The chemical problem at this site on a bacterial single-stranded DNA-binding protein was how to cover a surface that was both oily and highly charged. Its strands, loops and helix placed aromatic rings and aliphatic side chains close to arginines and glutamates, all of which an antibody Fv had to accommodate together. Every structure and binding outcome here came from computational prediction, and none from an experiment.

The target sequence: MVAFNRVILAGNLVRDPEIRYLPSGLSVTSFAIAVNSRYRQNNELKEEVSYFDIVAFGKLGETCAEYLSKGRPVLVEGRLRQRRWESEGTKRSKIEVVAGGIQFLGGGPKSGGSEGEPGGTPTDTQEDDIPF

The starting heavy and light chains: VH: QVQLVESGGGVVQPGRSLRLSCAASGFTFSDYNMHWIRQSPGKGLEWVAIILNDESEKYYADSVKGRFTISRDNSKNTLYLQMNSLRAEDTAVYYCAKNLGDDYEAPNDAGVWGQGTTVTVSS VL: DIQMTQSPSTLSTSVGDRVTITCRASQSIFQVLAWYQQKPGKAPKLLIYKASSLHSGVPSRFSGSGSGTEFTLTISSLQPDDFATYYCQQQRSGFTFGQGTKLEIK

The predicted pose of the binder on its target:
């Protein structure tokens, strides 16, 4: 029996995360990211946008719910999961990326050049490059 | 149409036991988590317990932990609450409730409630 | 446990009024809050979940907002059928309810 299931995506949130808590107390945070692709077809530039549903559990999920918002760029590493449930009598299914890791991308003040000031708000200067 | 009908309430002395039942119809019972929630004049609404659709997990409010047991029989579409070592503060109307939807979107929202059954614990 | 405090406890109002009921959590619950309506002698009915999502069949005059620790339920134009007691419930930990807000006819 063969199994391998890994996904790596970088994109921007399309809405604010939603967090919920399972009966056990485990948090579940959901959001979606938009991933753009650009390519040429018949000497024309084409653009395609794909949307991917992300779910993060526990502390990772709470961190996402607390700090992420619509438009924020992220890199997500995880696995695909097919989830099935019933809602109001209708059988439903969904493919989701279950996040194992999320890097908050973008947005450091690189153009400012300042690495931080005494007594100021901590600035995240984490590298934005993500290993393949 | 979703229907939930509780039964088994009554008047009992402290320290005694009661078993509540909730008969479910109008939906696929085994697909939904189920709740017990109670309401008293002094304490208002209080969540009591939840059981997962497949019976794999059960969770209780601290006030009833160790004394109450939630269970279900998916072949009979019935939810149960075994209440042991009853106390005066357990006096309430007990509602069973069907969870709103799946375990991710609305994992703890009580979407449909029964009419309630009254438990009175008095000496 | 997370405590939920509703205000006001009782509100006297008239048909057609805009009504706002407030619920405050003792610590952040993000947006995991539900609102219920209960009429005398009846079980509660779910109105709103996830702070702002209307349950199926609930009139659009009902709306919810807020996140973190402060939440509101708004009825944009009160109808006779809306006189009831309203409860909030947090669903982060312990699933505690507010004490209720009774809406009475003036």
């Amino acid at each position: 029996m063969v199994a391998f299931n890994r996904v790596i995506l970088a994109g921007n949130l399309v809405r604010d995360p939603e967090i919920r808590y399972l009966p056990s107390g485990l948090s579940v945070t959901s959001f979606a990211i938009a991933v753009n692709s650009r390519y040429r077809q018949n000497n024309e530039l084409k653009e395609e946008v794909s949307y991917f549903d992300i779910v993060a559990f526990g502390k990772l999920g709470e961190t996402c719910a607390e700090y992420l918002s619509k438009g924020r760029p992220v890199l997500v590493e995880g696995r695909l999961r097919q989830r099935r449930w019933e809602s109001e009598g209708t059988k439903r299914s969904k493919i989701e990326v279950v996040a194992g890791g999320i890097q908050f991308l973008g947005g450091g003040p690189k153009s400012g050049g300042s690495e931080g000031e005494p007594g100021g708000t901590p600035t995240d200067t984490q590298e934005d490059d993500i290993p393949f | 149409q979703v229907q939930l009908v509780e039964s088994g309430g009554g008047v009992v002395q402290p320290g005694r036991s009661l078993r509540l039942s909730c008969a479910a119809s109008g939906f696929t019972f085994s697909d939904y988590n189920m709740h017990w929630i109670r309401q008293s004049p002094g304490k208002g609404l209080e969540w009591v317990a939840i059981i997962l659709n497949d019976e794999s997990e059960k969770y209780y409010a601290d006030s009833v932990k160790g004394r109450f047991t939630i269970s279900r029989d998916n072949s009979k579409n019935t939810l149960y609450l075994q209440m042991n070592s009853l106390r005066a503060e357990d006096t309430a109307v007990y509602y069973c409730a069907k969870n709103l939807g799946d375990d991710y979107e609305a994992p703890n929202d009580a979407g449909v409630w029964g009419q309630g059954t009254t438990v009175t614990v008095s000496s | 446990d997370i405590q939920m405090t509703q205000s006001p406890s009782t509100l006297s109002t008239s048909v057609g009024d805009r009504v706002t009921i407030t619920c405050r959590a003792s610590q952040s619950i993000f947006q995991v809050l539900a609102w219920y309506q209960q009429k005398p002698g009846k079980a509660p009915k779910l109105l709103i979940y996830k702070a702002s999502s209307l349950h199926s069949g609930v009139p659009s005059r009902f709306s919810g907002s807020g996140s973190g620790t402060e939440f509101t339920l708004t009825i944009s134009s009160l109808q006779p059928d809306d006189f009831a007691t309203y409860y909030c419930q947090q669903q982060r930990s312990g699933f505690t309810f507010g004490q209720g807000t009774k809406l009475e006819i003036k």

Residues were numbered sequentially along each chain, without an antibody numbering scheme. At the start, the light chain lay against target Glu18, Ile19, Tyr21 and the helix bearing Glu62, Ala65 and Glu66. The second heavy-chain loop covered target Pro23 and Ser24, while the third reached from Arg20 across to Arg81, Arg83 and Trp85.

## Candidate 1: heavy-chain P107W

Heavy-chain Pro107, in the third loop, rested on target Arg20 and Leu22. With tryptophan there, the modelled interaction stayed about the same. The indole touched Arg20 but not Leu22. Heavy-chain Asn108 gained contact with target Pro23, while heavy-chain Tyr104 lost its hold on Arg20 and Val28, so gains and losses may have cancelled. The starting design was kept.

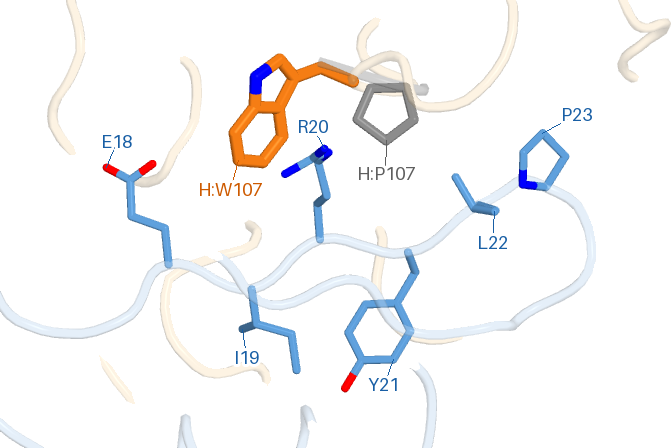
Heavy-chain P107W near target Arg20 and Leu22, with the old side chain gray, the new one orange and target residues blue. Dashes in these pictures mark polar contacts in a single prediction; the discussion ignores those that don't recur across predictions.

## Candidate 2: light-chain F30L

Light-chain Phe30, in the first loop, lay against target Ile19, Tyr21, Ala65 and Glu66. Leucine made the modelled interaction far weaker. It reached only Ile19, and neighbouring light-chain Gln31 lost its hydrogen bond to that residue's backbone. Hydrophobicity alone was apparently insufficient: the broad, flat ring probably spanned strand and helix in a way leucine could not.

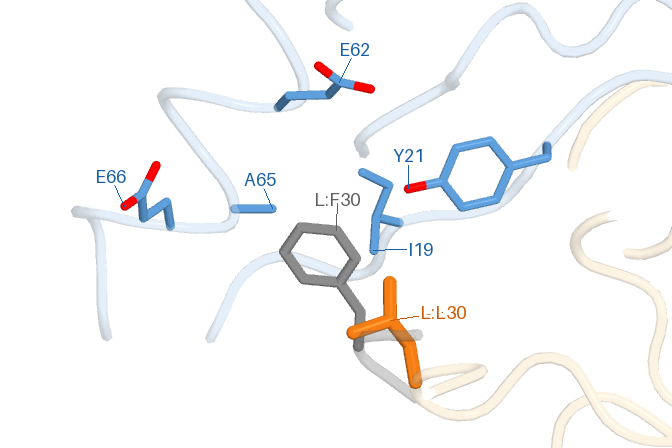
Light-chain F30L beside target Ile19, Tyr21, Ala65 and Glu66.

## Candidate 3: heavy-chain N33L/P107F/N108W

In the heavy chain, Asn33 grazed target Pro23, Pro107 touched Arg20 and Leu22, and Asn108 hydrogen-bonded to the backbone of Tyr21. These replacements left the modelled interaction essentially unchanged. Leu33 found no steady partner, Phe107 met target Glu18 and Arg20, and Trp108 covered Leu22 and Pro23. New salt bridges formed to target Arg81 and Arg83, but heavy-chain Leu52 and Tyr104 lost contacts, suggesting an even trade.

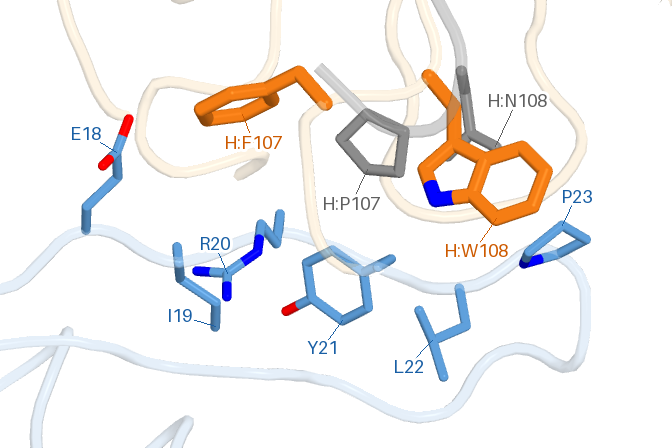
Heavy-chain P107F/N108W near target Glu18, Arg20, Leu22 and Pro23, with the old binder overlaid on the new pose.

## Candidate 4: heavy-chain Y59I

Heavy-chain Tyr59, in the second loop, sat on target Pro23 and Ser24. Isoleucine made no appreciable difference to the modelled interaction. It covered the same residues, so this contact seemed to need nonpolar bulk more than a ring or hydroxyl. Tyrosine stayed.

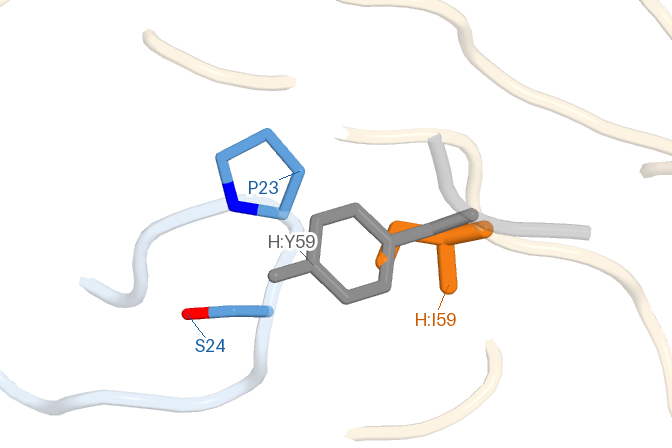
Heavy-chain Y59I beside target Pro23 and Ser24.

## Candidate 5: heavy-chain Y59M/P107Y, light-chain R92Y

Heavy-chain Tyr59 and Pro107 touched the target stretch from Arg20 to Ser24. Light-chain Arg92, in the third loop, leaned on and hydrogen-bonded to target Tyr21 while forming a salt bridge with Glu62. The modelled interaction became much weaker, and the complex could not be placed reliably. Since both heavy-chain positions had tolerated other replacements, the lost arginine was the likeliest cause, though it was not isolated.

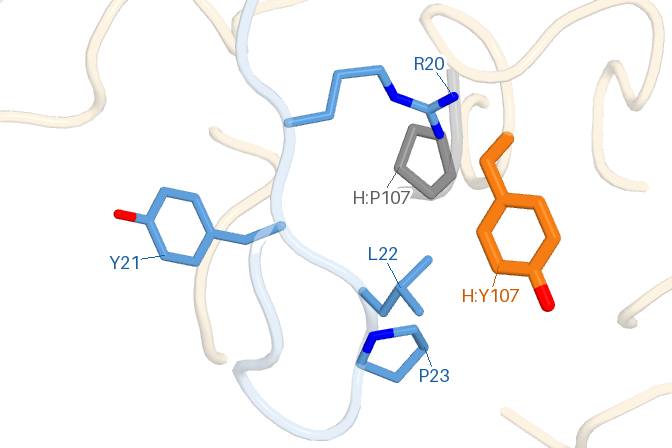
Heavy-chain P107Y near target Arg20, Tyr21, Leu22 and Pro23.

## Candidate 6: light-chain S56N

Light-chain Ser56, in the second loop, had no lasting contact with the target. The modelled interaction held level with asparagine, which also made none. Exchanging small polar residues away from the interface presumably offered nothing to gain, and the starting design remained the best design so far.

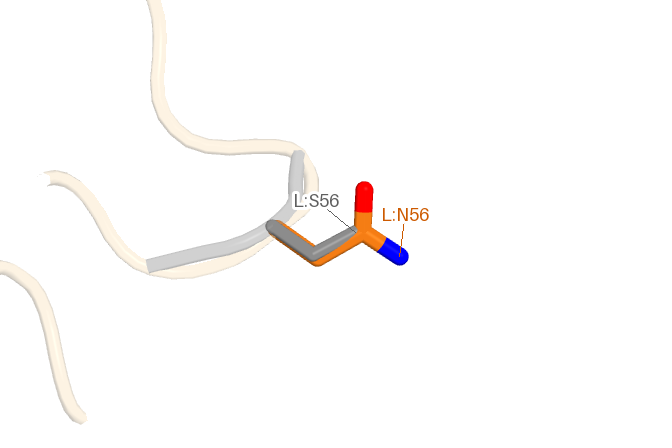
Light-chain S56N, with the old binder overlaid on the new pose and no target residue close enough to draw.

## Candidate 7: heavy-chain T28H/Y59S/D102F

Heavy-chain Thr28 had no steady partner, Tyr59 covered target Pro23 and Ser24, and Asp102 lay against Trp85 and hydrogen-bonded to it. Together the replacements weakened the modelled interaction. His28 gained a hydrogen bond to target Glu86, but Ser59 touched only Pro23, and Phe102 left Trp85 and merely brushed Arg20. Heavy-chain Asn108 also lost its bond to target Tyr21. Loosened third-loop contacts may have outweighed the gains.

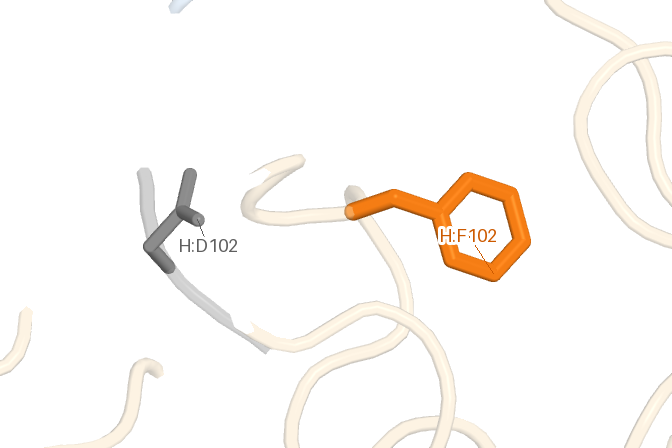
Heavy-chain D102F, with the old binder overlaid on the new pose and no target residue within drawing range.

## Candidate 8: heavy-chain N108S, light-chain F30Q/R92F

All the original residues here met target Tyr21: heavy-chain Asn108 through its backbone, light-chain Phe30 and Arg92 by lying against it while also reaching the helix. A far weaker modelled interaction followed, with no trustworthy pose. Losing both the ring at 30 and the charge at 92 plausibly undid the light chain's grip, although the individual costs could not be separated.

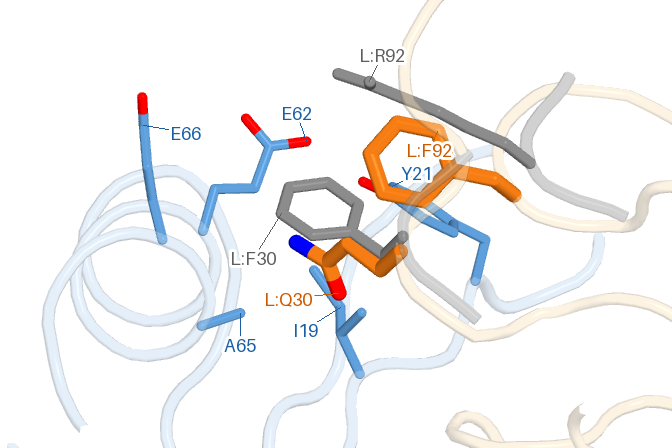
Light-chain F30Q/R92F laid onto the earlier design's pose, near target Ile19, Tyr21, Glu62 and Glu66.

## Candidate 9: heavy-chain N108Q

Heavy-chain Asn108 hydrogen-bonded to the backbone of target Tyr21. With glutamine, longer by one methylene, the modelled interaction got stronger. Gln108 gave up that bond and settled against Pro23. Heavy-chain Asp102 gained a hydrogen bond to target Ser87, and heavy-chain Asp31 moved from an unfavorable position beside Glu86 to bond with the backbone of Glu88. The benefit probably came from this wider resettling, which also left heavy-chain Glu105 among the target's arginines. This became the best design so far, and N108Q was carried forward.

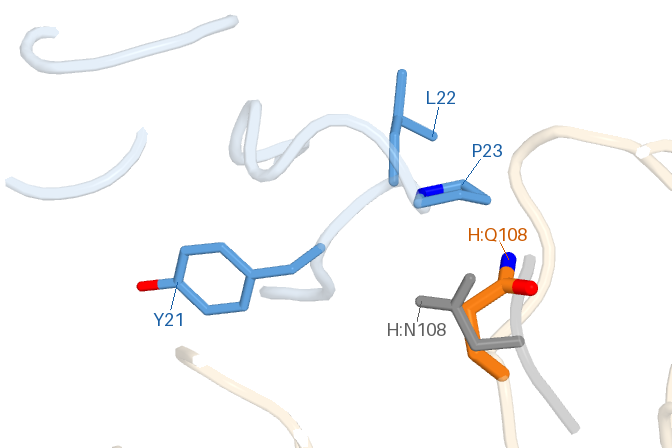
Heavy-chain N108Q beside target Tyr21, Leu22 and Pro23.

## Candidate 10: heavy-chain P107V/Q108L, light-chain F30L

Heavy-chain Pro107 now only skimmed target Arg20, Gln108 rested on Pro23, and light-chain Phe30 touched Ile19, Glu62, Ala65 and Glu66. Against the best design so far, the modelled interaction weakened sharply, and no dependable pose emerged. F30L had been very costly alone and might have sufficed here, leaving the heavy-chain replacements hard to judge.

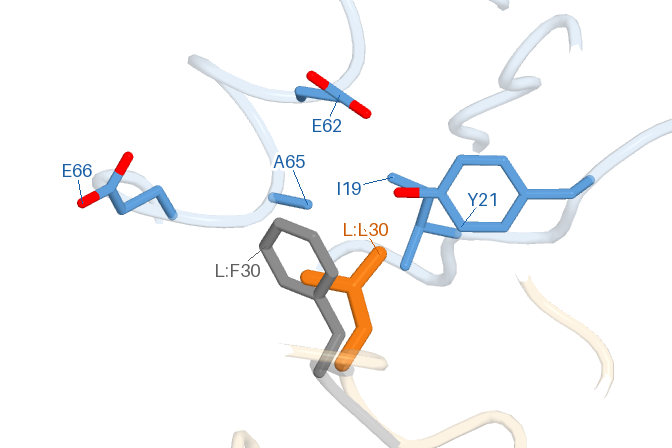
Light-chain F30L laid onto the earlier design's pose, near target Ile19, Tyr21, Ala65 and Glu66.

## Candidate 11: heavy-chain D103Y/E105T, light-chain R92N

Heavy-chain Asp103 paired with target Arg83, and Glu105 with Arg20, Arg81 and Arg83. Light-chain Arg92 held target Tyr21 and Glu62. The result was a much weaker modelled interaction and an uncertain placement. Neutral side chains could not preserve those salt bridges, which was a likely explanation, though which loss mattered most remained unknown.

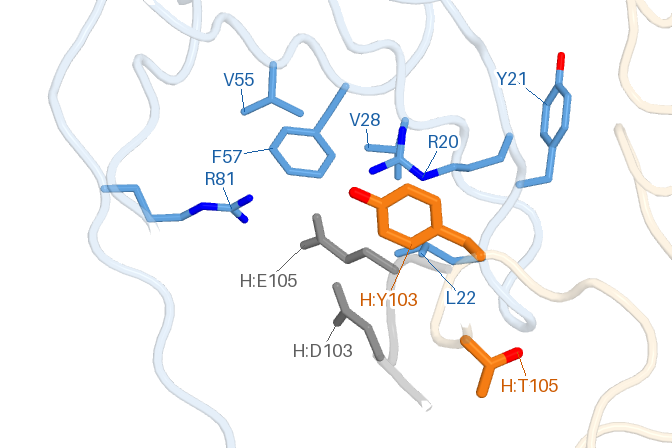
Heavy-chain D103Y/E105T laid onto the earlier design's pose, near target Arg20, Leu22, Phe57 and Arg81.

## Candidate 12: light-chain Q91L

Light-chain Gln91, in the third loop, made only glancing contact with target Tyr21. Leucine left the modelled interaction much as it was. Its contact was equally faint, so polarity seemed to matter little here, and the replacement was not adopted.

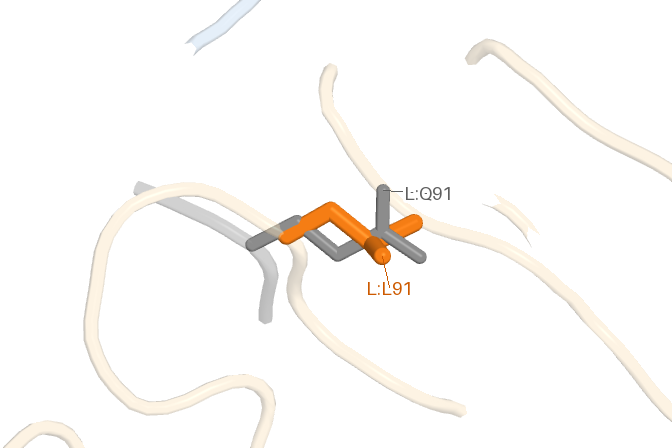
Light-chain Q91L, with no target residue near enough to be shown.

## Candidate 13: heavy-chain Y104F, light-chain V32M/R92L

Heavy-chain Tyr104 now lay on target Leu22 and Pro23, light-chain Val32 on Ile19 and Tyr21, and light-chain Arg92 on Tyr21 and Glu62. The modelled interaction was far weaker, with the binder's position unresolved. Every candidate lacking Arg92 had fared this way, which pointed to its charge and hydrogen bonding, but each had carried other replacements too.

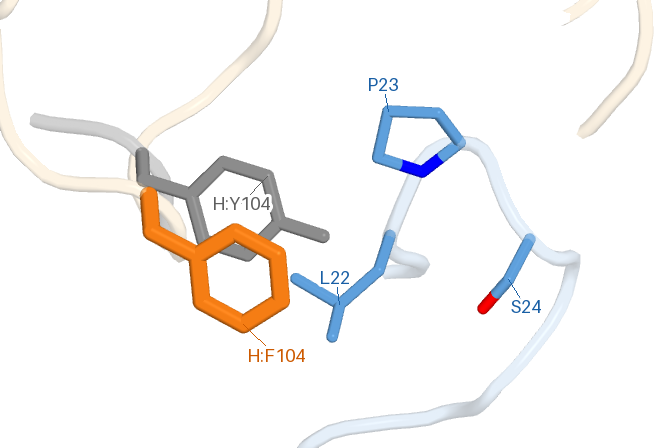
Heavy-chain Y104F near target Leu22, Pro23 and Ser24.

## Candidate 14: light-chain K50H

Light-chain Lys50, in the second loop, lay against target Glu18 and formed a salt bridge with it. Histidine neither strengthened nor weakened the modelled interaction noticeably. It still touched Glu18 and added a hydrogen bond to the backbone of Ile19, perhaps offsetting the lost ion pair. Lysine was retained.

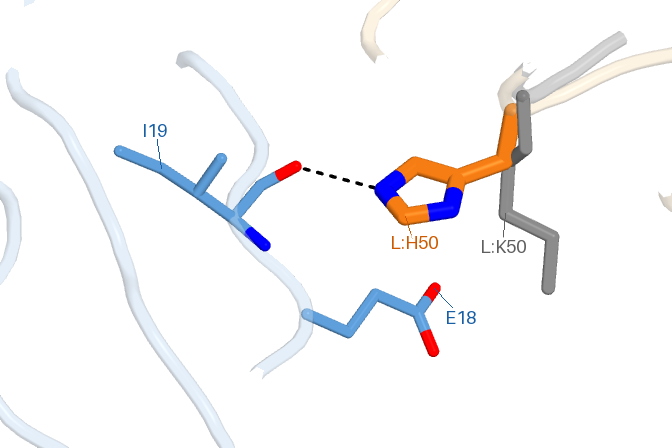
Light-chain K50H beside target Glu18 and Ile19.

## Candidate 15: heavy-chain L52F, light-chain F30W/V32I

Heavy-chain Leu52 touched target Pro23, light-chain Phe30 spanned Ile19 and the helix, and light-chain Val32 met Ile19 and Tyr21. With larger residues at each position, the modelled interaction got weaker. Phe52 stayed on Pro23, Trp30 hydrogen-bonded to Tyr21, and Ile32 shifted from Ile19 toward Arg20. Light-chain Arg92 lost its salt bridge to target Glu62, so the added bulk may have disturbed a close fit, though no single replacement could be blamed.

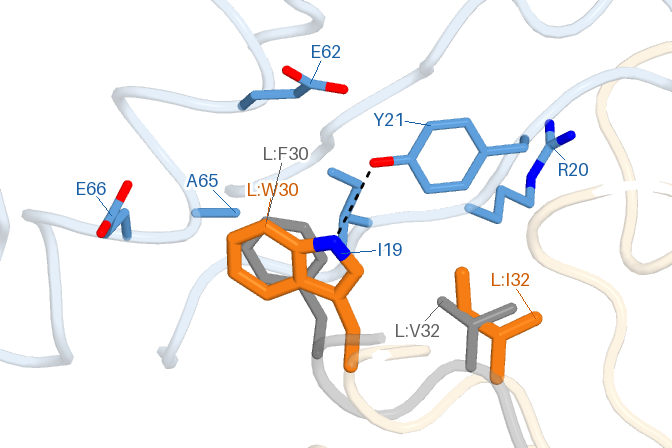
Light-chain F30W/V32I near target Ile19, Arg20, Tyr21 and Glu62.

## Candidate 16: heavy-chain E55G/A110M, light-chain Q91L

Heavy-chain Glu55 and Ala110, in the second and third loops, had no steady target contacts, and light-chain Gln91 just brushed Tyr21. This combination strengthened the modelled interaction and became the best design so far. The new side chains engaged the target no more than the old, so their own contacts did not explain it. Elsewhere, heavy-chain Thr28 gained hydrogen bonds to target Glu88, and heavy-chain Asp103 met Trp85, suggesting an indirect effect on loop shape. Q91L alone had changed little, but no single replacement could be credited.

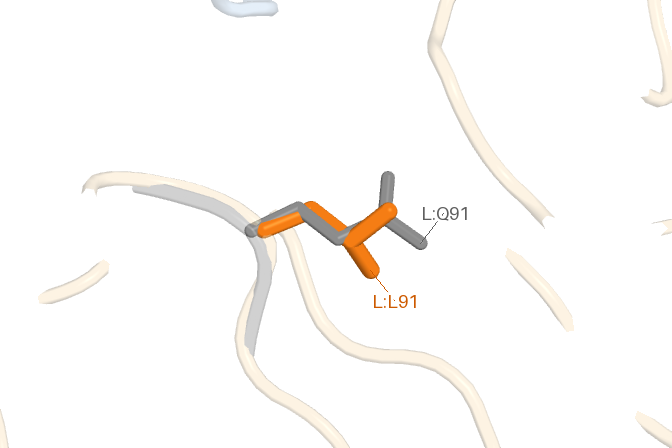
Light-chain Q91L, with no target residue close enough to appear.

## What the target asked for

The best design overall carried heavy-chain E55G/N108Q/A110M and light-chain Q91L. Its predicted interface was confident, and its modelled interaction stronger than at the start.

The final sequences: VH: QVQLVESGGGVVQPGRSLRLSCAASGFTFSDYNMHWIRQSPGKGLEWVAIILNDGSEKYYADSVKGRFTISRDNSKNTLYLQMNSLRAEDTAVYYCAKNLGDDYEAPQDMGVWGQGTTVTVSS VL: DIQMTQSPSTLSTSVGDRVTITCRASQSIFQVLAWYQQKPGKAPKLLIYKASSLHSGVPSRFSGSGSGTEFTLTISSLQPDDFATYYCQQLRSGFTFGQGTKLEIK

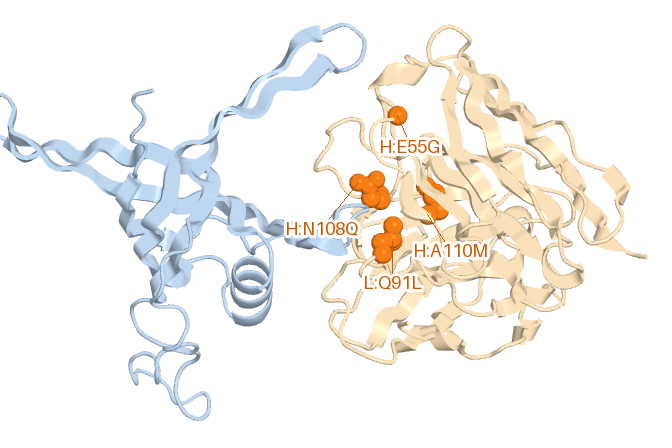
The whole final complex, with the target pale blue, the binder pale orange and side chains differing from the start as orange spheres.

In the light chain, the predictions favored phenylalanine at 30, bridging target Ile19 and the helix, with compact Val32 beside it. They also favored arginine at 92 against target Tyr21 and Glu62, although it was never replaced alone. Lysine or histidine served at light-chain 50, facing target Glu18.

In the heavy chain, they favored nonpolar cover for target Pro23 from Ile50, Leu52 and tyrosine or isoleucine at 59, joined by glutamine at 108. Acidic Asp103 and Glu105 complemented target Arg81 and Arg83, while Thr28, Asp31, Tyr32 and Asp102 supplied hydrogen bonds around target Ser87 and Glu88.

The clearest thing to avoid was shrinking light-chain Phe30 to leucine. Combinations that removed the paired charges or added bulk around target Tyr21 also weakened predicted binding, and larger rings at heavy-chain 107 brought no predicted gain.